The target is a DUF2489 domain-containing protein from Myxococcales; the sequence shown may be one domain of it.

Target sequence: MAEVPPTIRMQLCIEDVLRNRVPLFDGVERLLGISEQVPELARDRDLRKLAELLAQVEHLPIGAARAHWQREALHRVDRELMELERRHQDAVFYACRRLQDALGRLLA

Starting binder, a nanobody, numbered sequentially along the chain shown: DVQLVESGGGLVQPGGSLRLSCAYSGSSFSSSIFDWYRQAPGKERELVAGIARLRSVGADSTNYADSVKGRFTISRDSAKNTVYLQMNSLKPEDTAVYYCNAQKRKRSRLIQYWGQGTQVTVSS

Predicted starting complex, target first:
């Protein structure tokens, strides 16, 4: 079955992040995952920055790790996660906008 | 690189208590999320309890299956790199092999590590 190219999937993921369609770090995790399929970006500084920012929440259940956590347990997790999202949102958005430009050049 | 070793299982009568330990070796104990799972014969492995560190308040958030709430307590001791499961008011339905699980994030990947398990048998 043919898949959407990883560069296009990155563009779509970046848009979801910038438009607040997904939780911030869930989006960052997904973006970094797709980027493993784009060797042209292997040394990209913005992807490296996003990986550093994701590490700030490595101690918390995000994304798929939340699946077996009950709602009340996640309530306390989410208070800390929201604080970390506020703290790092600008840095994530800056890296994402720069990645948009880089992907545009790659696809040109 | 990460290793988990469970201990503390055994045979106990209904209403009794056991404390399971999960010794962690490897880097970054404090950044790991830990779970206890159990698997009874002929059944799927199921979550029992989970624990994650909340750095902003210096405490843990804990997660429990409905079947063990109020009876089991998960905890961690960072000085000993050990996770515990205190099991009180044990029932025959708690009989299972209990597994410790650590979840670590390496960049975008969530990697799980499992112990070998420890048998808990609740029988009169």

Structures and binding effects alike are computational inferences here, not experimental observations.

The first variant carries one swap in CDR2, L54A. The modelled interface deteriorates badly, and the reference stays as it was. In the reference, the binder's Leu54 packs on the target's Arg76 and Val77. The variant has no pose the model is confident in, so no replacement contacts can be read. Alanine is also nonpolar but much smaller, and the likely problem is that it fills too little of this space.

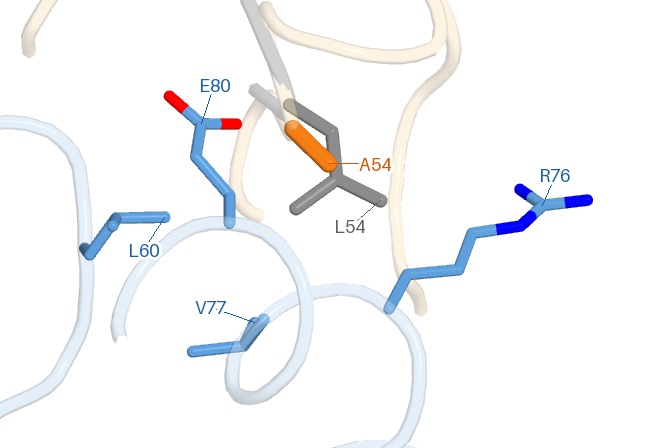
L54A in CDR2, with the old side chain in gray, the new one in orange and the target's Leu60, Arg76, Val77 and Glu80 in blue. These views use one predicted model apiece and draw its polar contacts as dashes; the text goes by what most predictions agree on, which may be fewer bonds.

Next come two swaps together, S30P in CDR1 and S56F in CDR2. The variant is much less likely to bind, by the model, and is not kept. Ser30 only grazes the target's His59, and Pro30 has no steady contact. Ser56 hydrogen-bonds to the target's Glu80 through both backbone and side chain. Phe56 keeps the backbone bond and spreads over Glu80, Glu83, Leu84 and Arg87. More contact does not mean a better prediction here; a large nonpolar ring may suit this charged patch poorly, though Pro30 could share the blame.

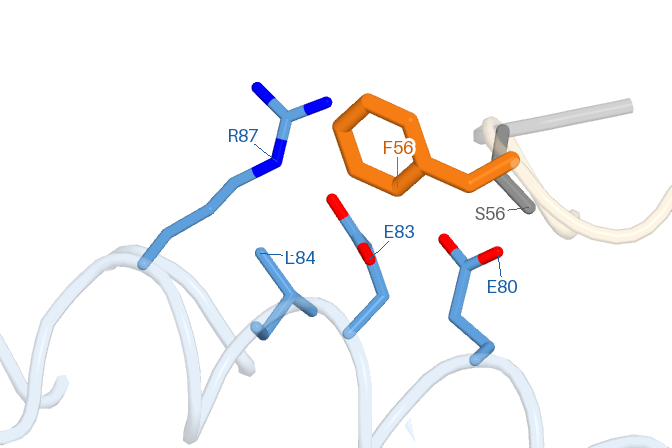
S56F in CDR2, beside the target's Glu80, Glu83, Leu84 and Arg87.

Two neighbouring CDR2 residues change in the following variant: A52G and R53A. The pair is predicted to be strongly deleterious, so the reference is unchanged. Ala52 packs on the target's Trp69, whereas Gly52, with no side chain, only brushes Trp69 and His59. Arg53 makes light contact with His59, Leu60 and Glu80; Ala53 packs on His59 alone. Lost nonpolar contact at 52 is a plausible cause, but the two swaps cannot be separated.

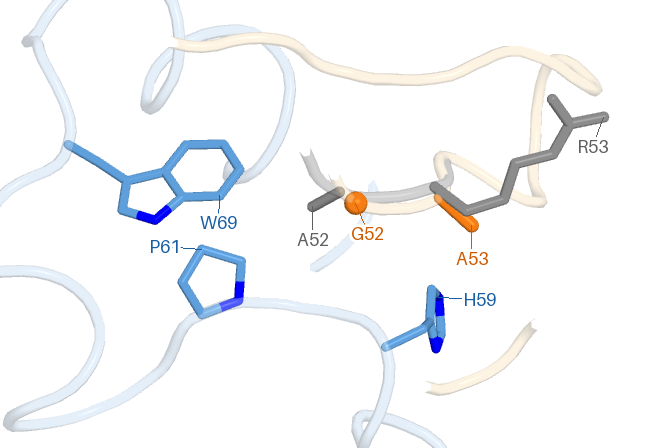
A52G and R53A in CDR2, with the target's His59, Pro61 and Trp69.

Position 56 returns by itself in S56Y. The modelled interface deteriorates, and the reference stands. Tyr56 retains the backbone hydrogen bond to the target's Glu80 but not the side-chain one, and its ring packs on Glu80, Leu84 and Arg87. Elsewhere, Arg55 loses its hydrogen bond to His59. As tyrosine has a polar hydroxyl, greasiness alone is unlikely to be the trouble; the size of an aromatic side chain may be.

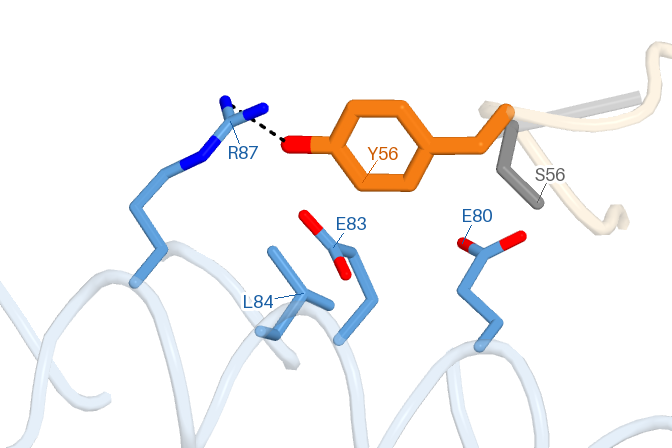
S56Y in CDR2, with the target's Glu80, Glu83, Leu84 and Arg87.

In CDR3, the variant S108A removes a hydroxyl. It is predicted to be roughly neutral and is not carried forward. Ser108 packs on the target's Glu29 and Leu32 and hydrogen-bonds to Glu36. Ala108 keeps the packing and gives up the bond. The model therefore seems to place little weight on that hydrogen bond, perhaps because a small side chain still fits.

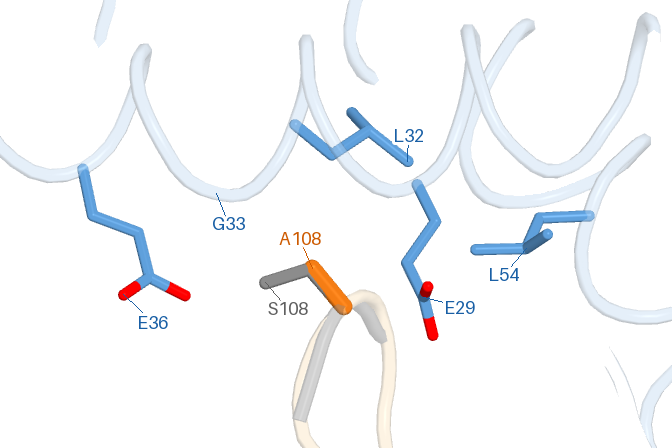
S108A in CDR3, near the target's Glu29, Leu32, Gly33, Glu36 and Leu54.

A CDR1 swap, S30D, is now paired with a CDR2 swap, A52L. The modelled interface improves, and both swaps enter the reference. Asp30 touches the target's His59 only lightly, as Ser30 did. Leu52 extends the old contact with Trp69 to Pro61 and Val77, and neighbouring Leu54 gains packing on Glu80. The larger nonpolar side chain at 52 is the likelier source of the gain, but Asp30's share is unresolved.

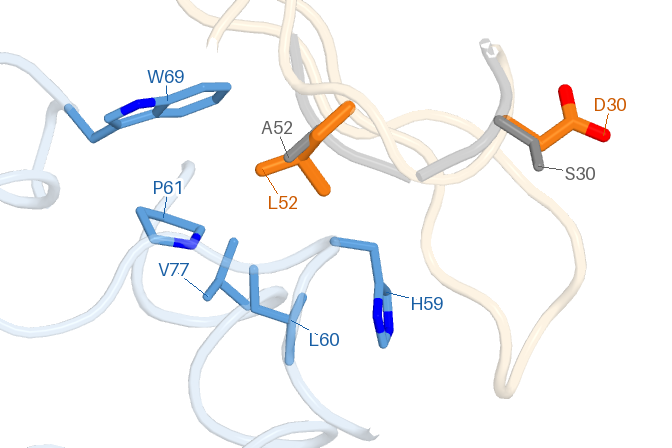
S30D and A52L, with the target's His59, Leu60, Pro61, Trp69 and Val77.

Against this new reference, L52I in CDR2 is combined with S108N in CDR3. The model sees no clear change, and neither swap is kept. Ile52 packs on the same target residues as Leu52: Pro61, Trp69 and Val77. Asn108 still packs on Glu29 and Leu32 but loses the hydrogen bond to Glu36, while Arg107 gains a salt bridge with Glu36. Similar size and nonpolarity may explain why isoleucine is tolerated, though opposing effects of the two swaps could also cancel.

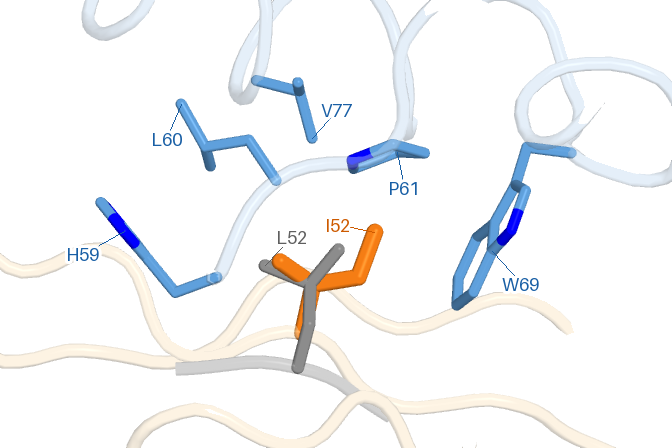
L52I in CDR2, with the target's His59, Leu60, Pro61, Trp69 and Val77.

The next swap at position 56 is S56G. Predicted binding is about level with the reference, which remains in place. Gly56 keeps its backbone hydrogen bond to the target's Glu80 and loses everything the serine side chain supplied; Arg55 also loses its hydrogen bond to His59. The serine side chain therefore appears dispensable in the model, which makes the bulk of Phe or Tyr a better suspect than the lost hydroxyl.

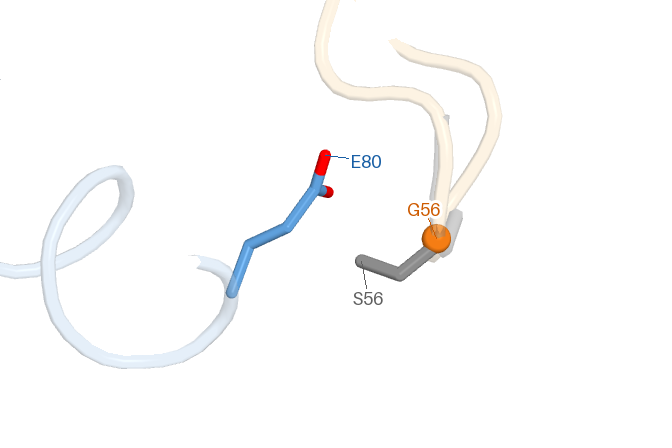
S56G in CDR2, beside the target's Glu80.

D30S, which restores the starting residue in CDR1, is tried with S108P in CDR3. This variant is far less likely to bind, by the model, and is set aside. Ser30 has no steady target contact, where Asp30 had a slight one. Pro108 packs on the target's Leu32 and Glu36 without the hydrogen bond to Glu36. Losing that bond was nearly neutral in S108A, so proline's restricted backbone may matter more, but D30S clouds the reading.

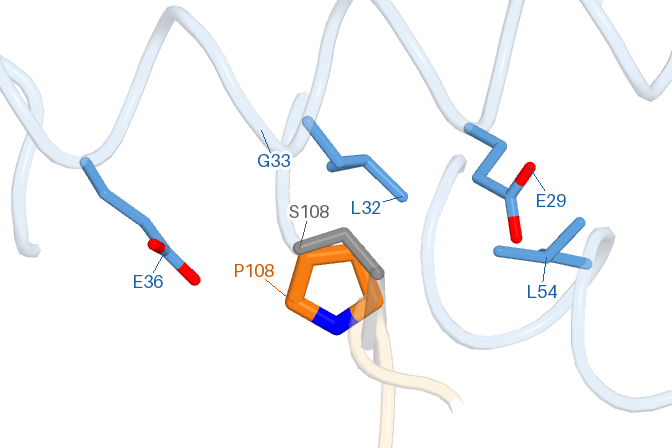
S108P in CDR3, near the target's Glu29, Leu32, Gly33, Glu36 and Leu54.

Two adjacent CDR3 swaps follow, S108Y and R109P. Together they are predicted to be deleterious, and the reference is retained. Tyr108 packs on the target's Leu32, Gly33 and Glu36, but the hydrogen bond to Glu36 is gone. Arg109 grazes Glu36, and Pro109 has no steady contact. A large ring at 108 may crowd this area, yet losing a positive charge at 109 could contribute too.

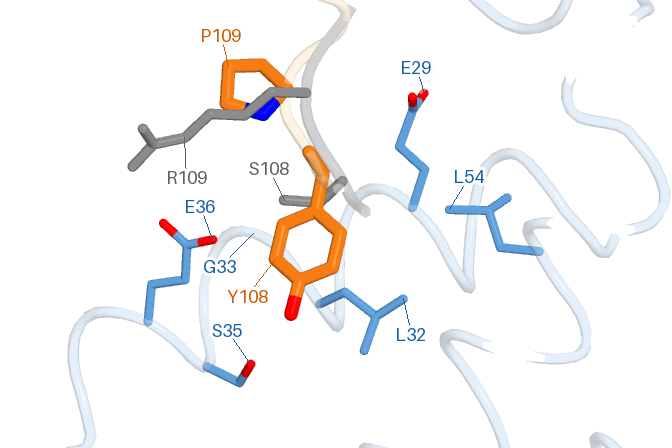
S108Y and R109P in CDR3, with the target's Glu29, Leu32, Gly33, Ser35, Glu36 and Leu54.

In CDR1, D35H exchanges an acidic side chain for histidine. The effect is predicted to be neutral, and Asp35 stays in the reference. Asp35 hydrogen-bonds to the target's His68; His35 instead hydrogen-bonds to the neighbouring Trp69. Lys69 in the binder's framework loses its bond to Gln70. One polar contact replacing another may account for the small effect.

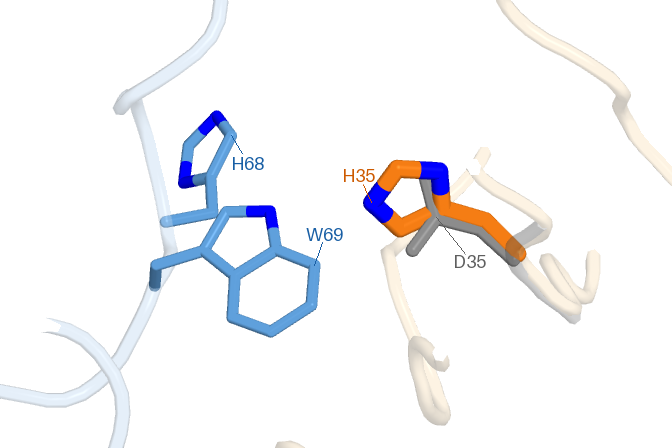
D35H in CDR1, with the target's His68 and Trp69.

S31V in CDR1 and R107F in CDR3 are made together. The modelled interface deteriorates severely, leaving the reference untouched. Ser31 hydrogen-bonds to and packs on the target's Glu58, but Val31 has no steady contact. Arg107 packs on Ala51; Phe107 also reaches Leu32 and Glu36. Replacing polar serine with nonpolar valine near an acidic residue may hurt, but the contacts cannot say which swap does the damage.

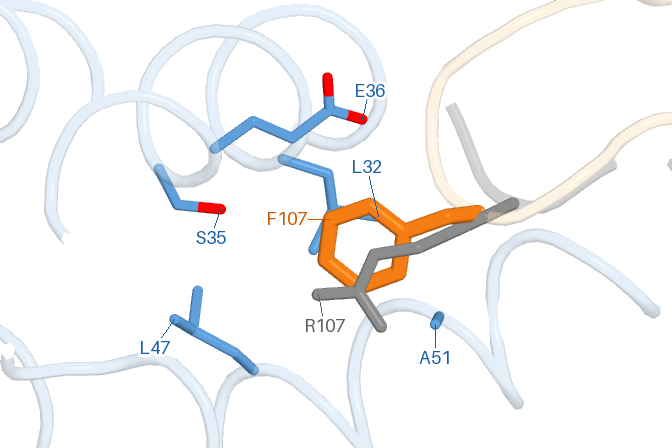
R107F in CDR3, with the target's Leu32, Ser35, Glu36, Leu47 and Ala51.

A single CDR2 swap, R55A, comes next. It is predicted to be highly deleterious, so Arg55 remains. Its side chain forms a salt bridge with the target's Glu58 and both packs on and hydrogen-bonds to His59. Ala55 keeps only the backbone hydrogen bond to Glu80. Losing the positive charge beside Glu58, along with the long side chain, is the probable reason.

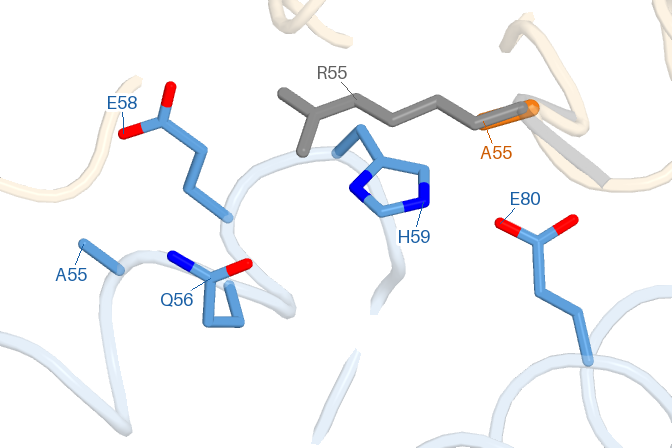
R55A in CDR2, with the target's Ala55, Gln56, Glu58, His59 and Glu80.

L54Y in CDR2 is joined by L110S in CDR3. By the model, this variant is much less likely to bind, and it is not adopted. Leu54 packs on the target's Arg76, Val77 and Glu80, while Leu110 lightly touches Ala65. With no confident pose, the variant's own contacts are unknown. Tyrosine's larger, more polar side chain may not suit leucine's place, but L110S prevents a firm conclusion.

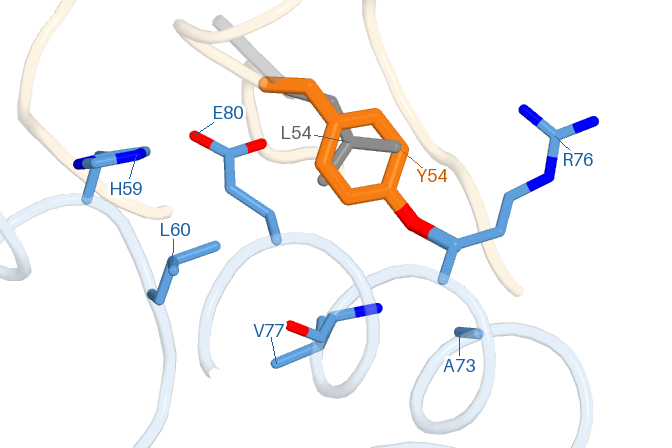
L54Y in CDR2, with the target's His59, Leu60, Ala73, Arg76, Val77 and Glu80.

Two threonines are introduced at once: S32T in CDR1 and V57T in CDR2. The modelled interface improves, and both are carried into the reference. Neither explains itself through contacts. Residue 32 has no steady target contact before or after, and Val57's faint touch on the target's Glu80 disappears in Thr57. Hydrogen bonds from Ser31 to Glu58 and Arg55 to His59 are even lost. The cause of the gain remains open.

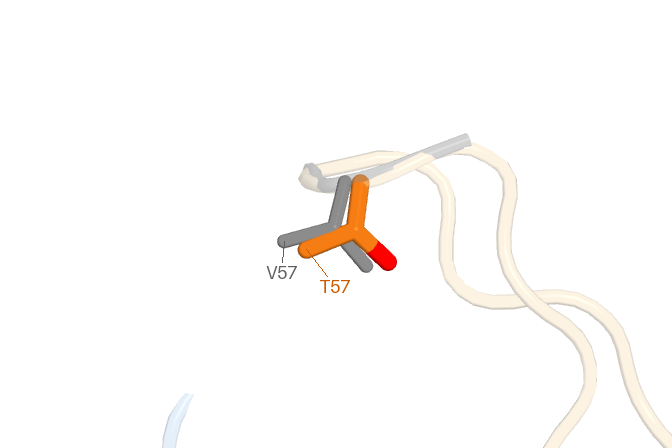
V57T in CDR2, where no target residue lies close enough to be drawn.

L52D in CDR2 is paired with R107Y in CDR3. The pair is predicted to be strongly deleterious, and the reference does not change. Leu52 packs on the target's Pro61, Trp69 and Val77; Arg107 lightly touches a group including Leu32, Glu36 and Ala51. The variant has no confident pose to compare. A charged aspartate is a poor match for the nonpolar surroundings of 52, a likely reason, though R107Y may add to the harm.

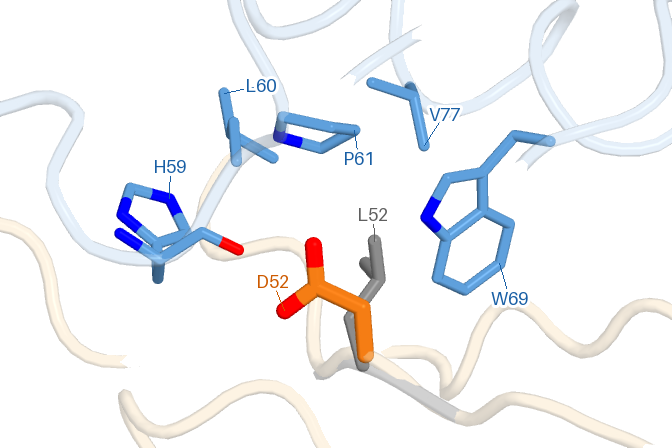
L52D in CDR2, laid onto the reference's pose, with the target's His59, Leu60, Pro61, Trp69 and Val77.

Two CDR3 swaps, R105P and Q112R, are then combined. Predicted binding worsens, and neither is retained. Arg105 makes a salt bridge with the target's Glu29 and packs on Leu54 and Ile62; Pro105 packs only on Glu58. Arg112 adds faint contact with Ala65 and His68, where Gln112 had none. Losing the positive charge opposite Glu29 may be costly, although the swaps are not tested apart.

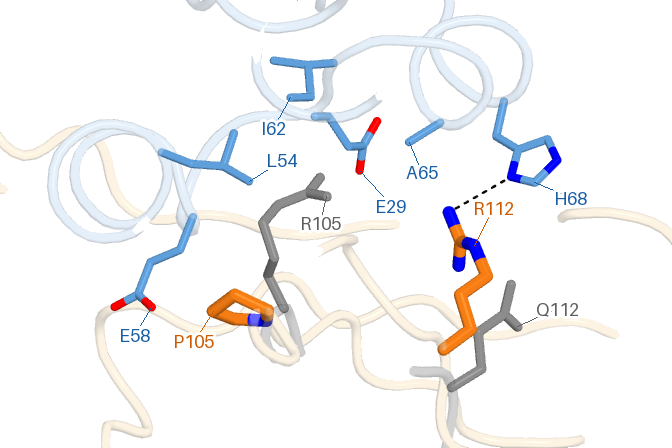
R105P and Q112R in CDR3, with the target's Glu29, Leu54, Glu58, Ile62, Ala65 and His68.

S108P reappears in CDR3, this time with L110V. The modelled interface deteriorates, and the reference holds. Pro108 packs on the target's Leu32, Gly33 and Glu36 but lacks serine's hydrogen bond to Glu36. Leu110 packs on Ala65, whereas Val110 just grazes Glu29. Proline's constraint on the loop may again be unfavourable, but this variant alone cannot separate it from L110V.

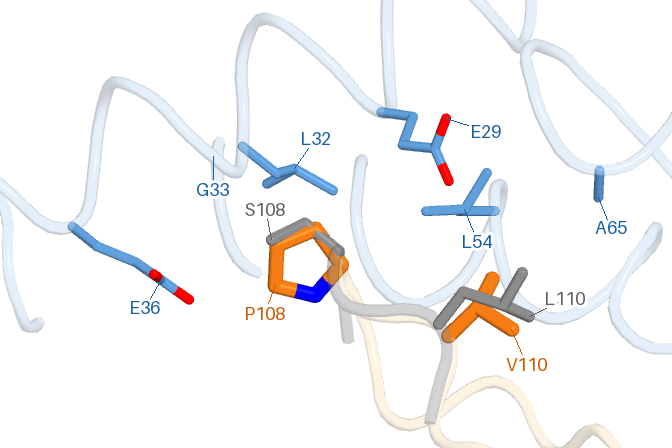
S108P and L110V in CDR3, with the target's Glu29, Leu32, Gly33, Glu36, Leu54 and Ala65.

L110V is finally examined alone. It is predicted to be beneficial and joins the reference. Val110 gives up Leu110's packing on the target's Ala65 for a slight touch on Glu29, while Arg105 shifts some packing from Ile62 to Glu58. These contacts do not clearly explain the gain. The comparison does clarify the previous variant: with L110V present in both, adding S108P makes the prediction worse.

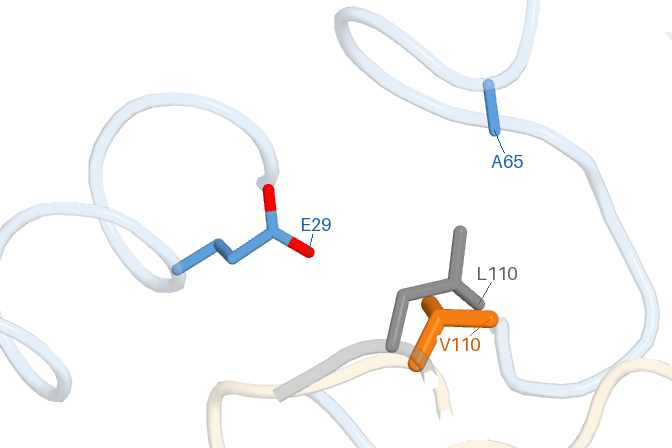
L110V in CDR3, with the target's Glu29 and Ala65.

The last reference is the best design overall, carrying S30D, S32T, A52L, V57T and L110V. It is predicted to be far better than the starting binder, with a confidently modelled interface.

Final binder: DVQLVESGGGLVQPGGSLRLSCAYSGSSFDSTIFDWYRQAPGKERELVAGILRLRSTGADSTNYADSVKGRFTISRDSAKNTVYLQMNSLKPEDTAVYYCNAQKRKRSRVIQYWGQGTQVTVSS

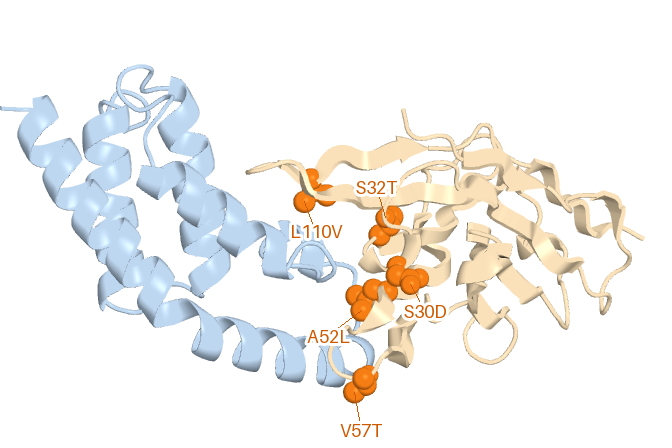
The whole final complex, with the target in pale blue, the binder in pale orange and the side chains that differ from the start as orange spheres.

For this target, the predictions favor a nonpolar CDR2 contact first. Leu54 should stay: alanine alone is strongly unfavourable, and tyrosine fails in company with L110S. At 52, leucine or isoleucine suits the target's Pro61, Trp69 and Val77; glycine and aspartate both appear in much poorer variants, each alongside another swap. Between these positions, Arg55 deserves protection for its charge and reach toward Glu58 and His59.

Position 56 calls for something small. Serine and glycine are predicted to be similar, while tyrosine alone is worse and phenylalanine appears in a poor pair. The backbone bond to Glu80 survives all these swaps, so keeping it is not enough.

In CDR3, position 108 favors a small side chain: serine or alanine is suitable, proline is best avoided, and tyrosine is doubtful. Arg105, facing Glu29, looks worth keeping, though its only test included Q112R. Valine is favored at 110 for reasons the contacts leave unclear. Aromatic swaps at 107 occur only in poor pairs, so their own effect is uncertain.

In CDR1, position 35 accepts aspartate or histidine, and Ser31 is a cautious choice near Glu58. The individual benefits of Asp30, Thr32 and Thr57 remain unresolved. Framework residues Ser61, Asn63, Tyr64, Asp66 and Lys69 supply polar contacts to the target's 68–73 stretch; they were never changed, so keeping them is prudent rather than proven.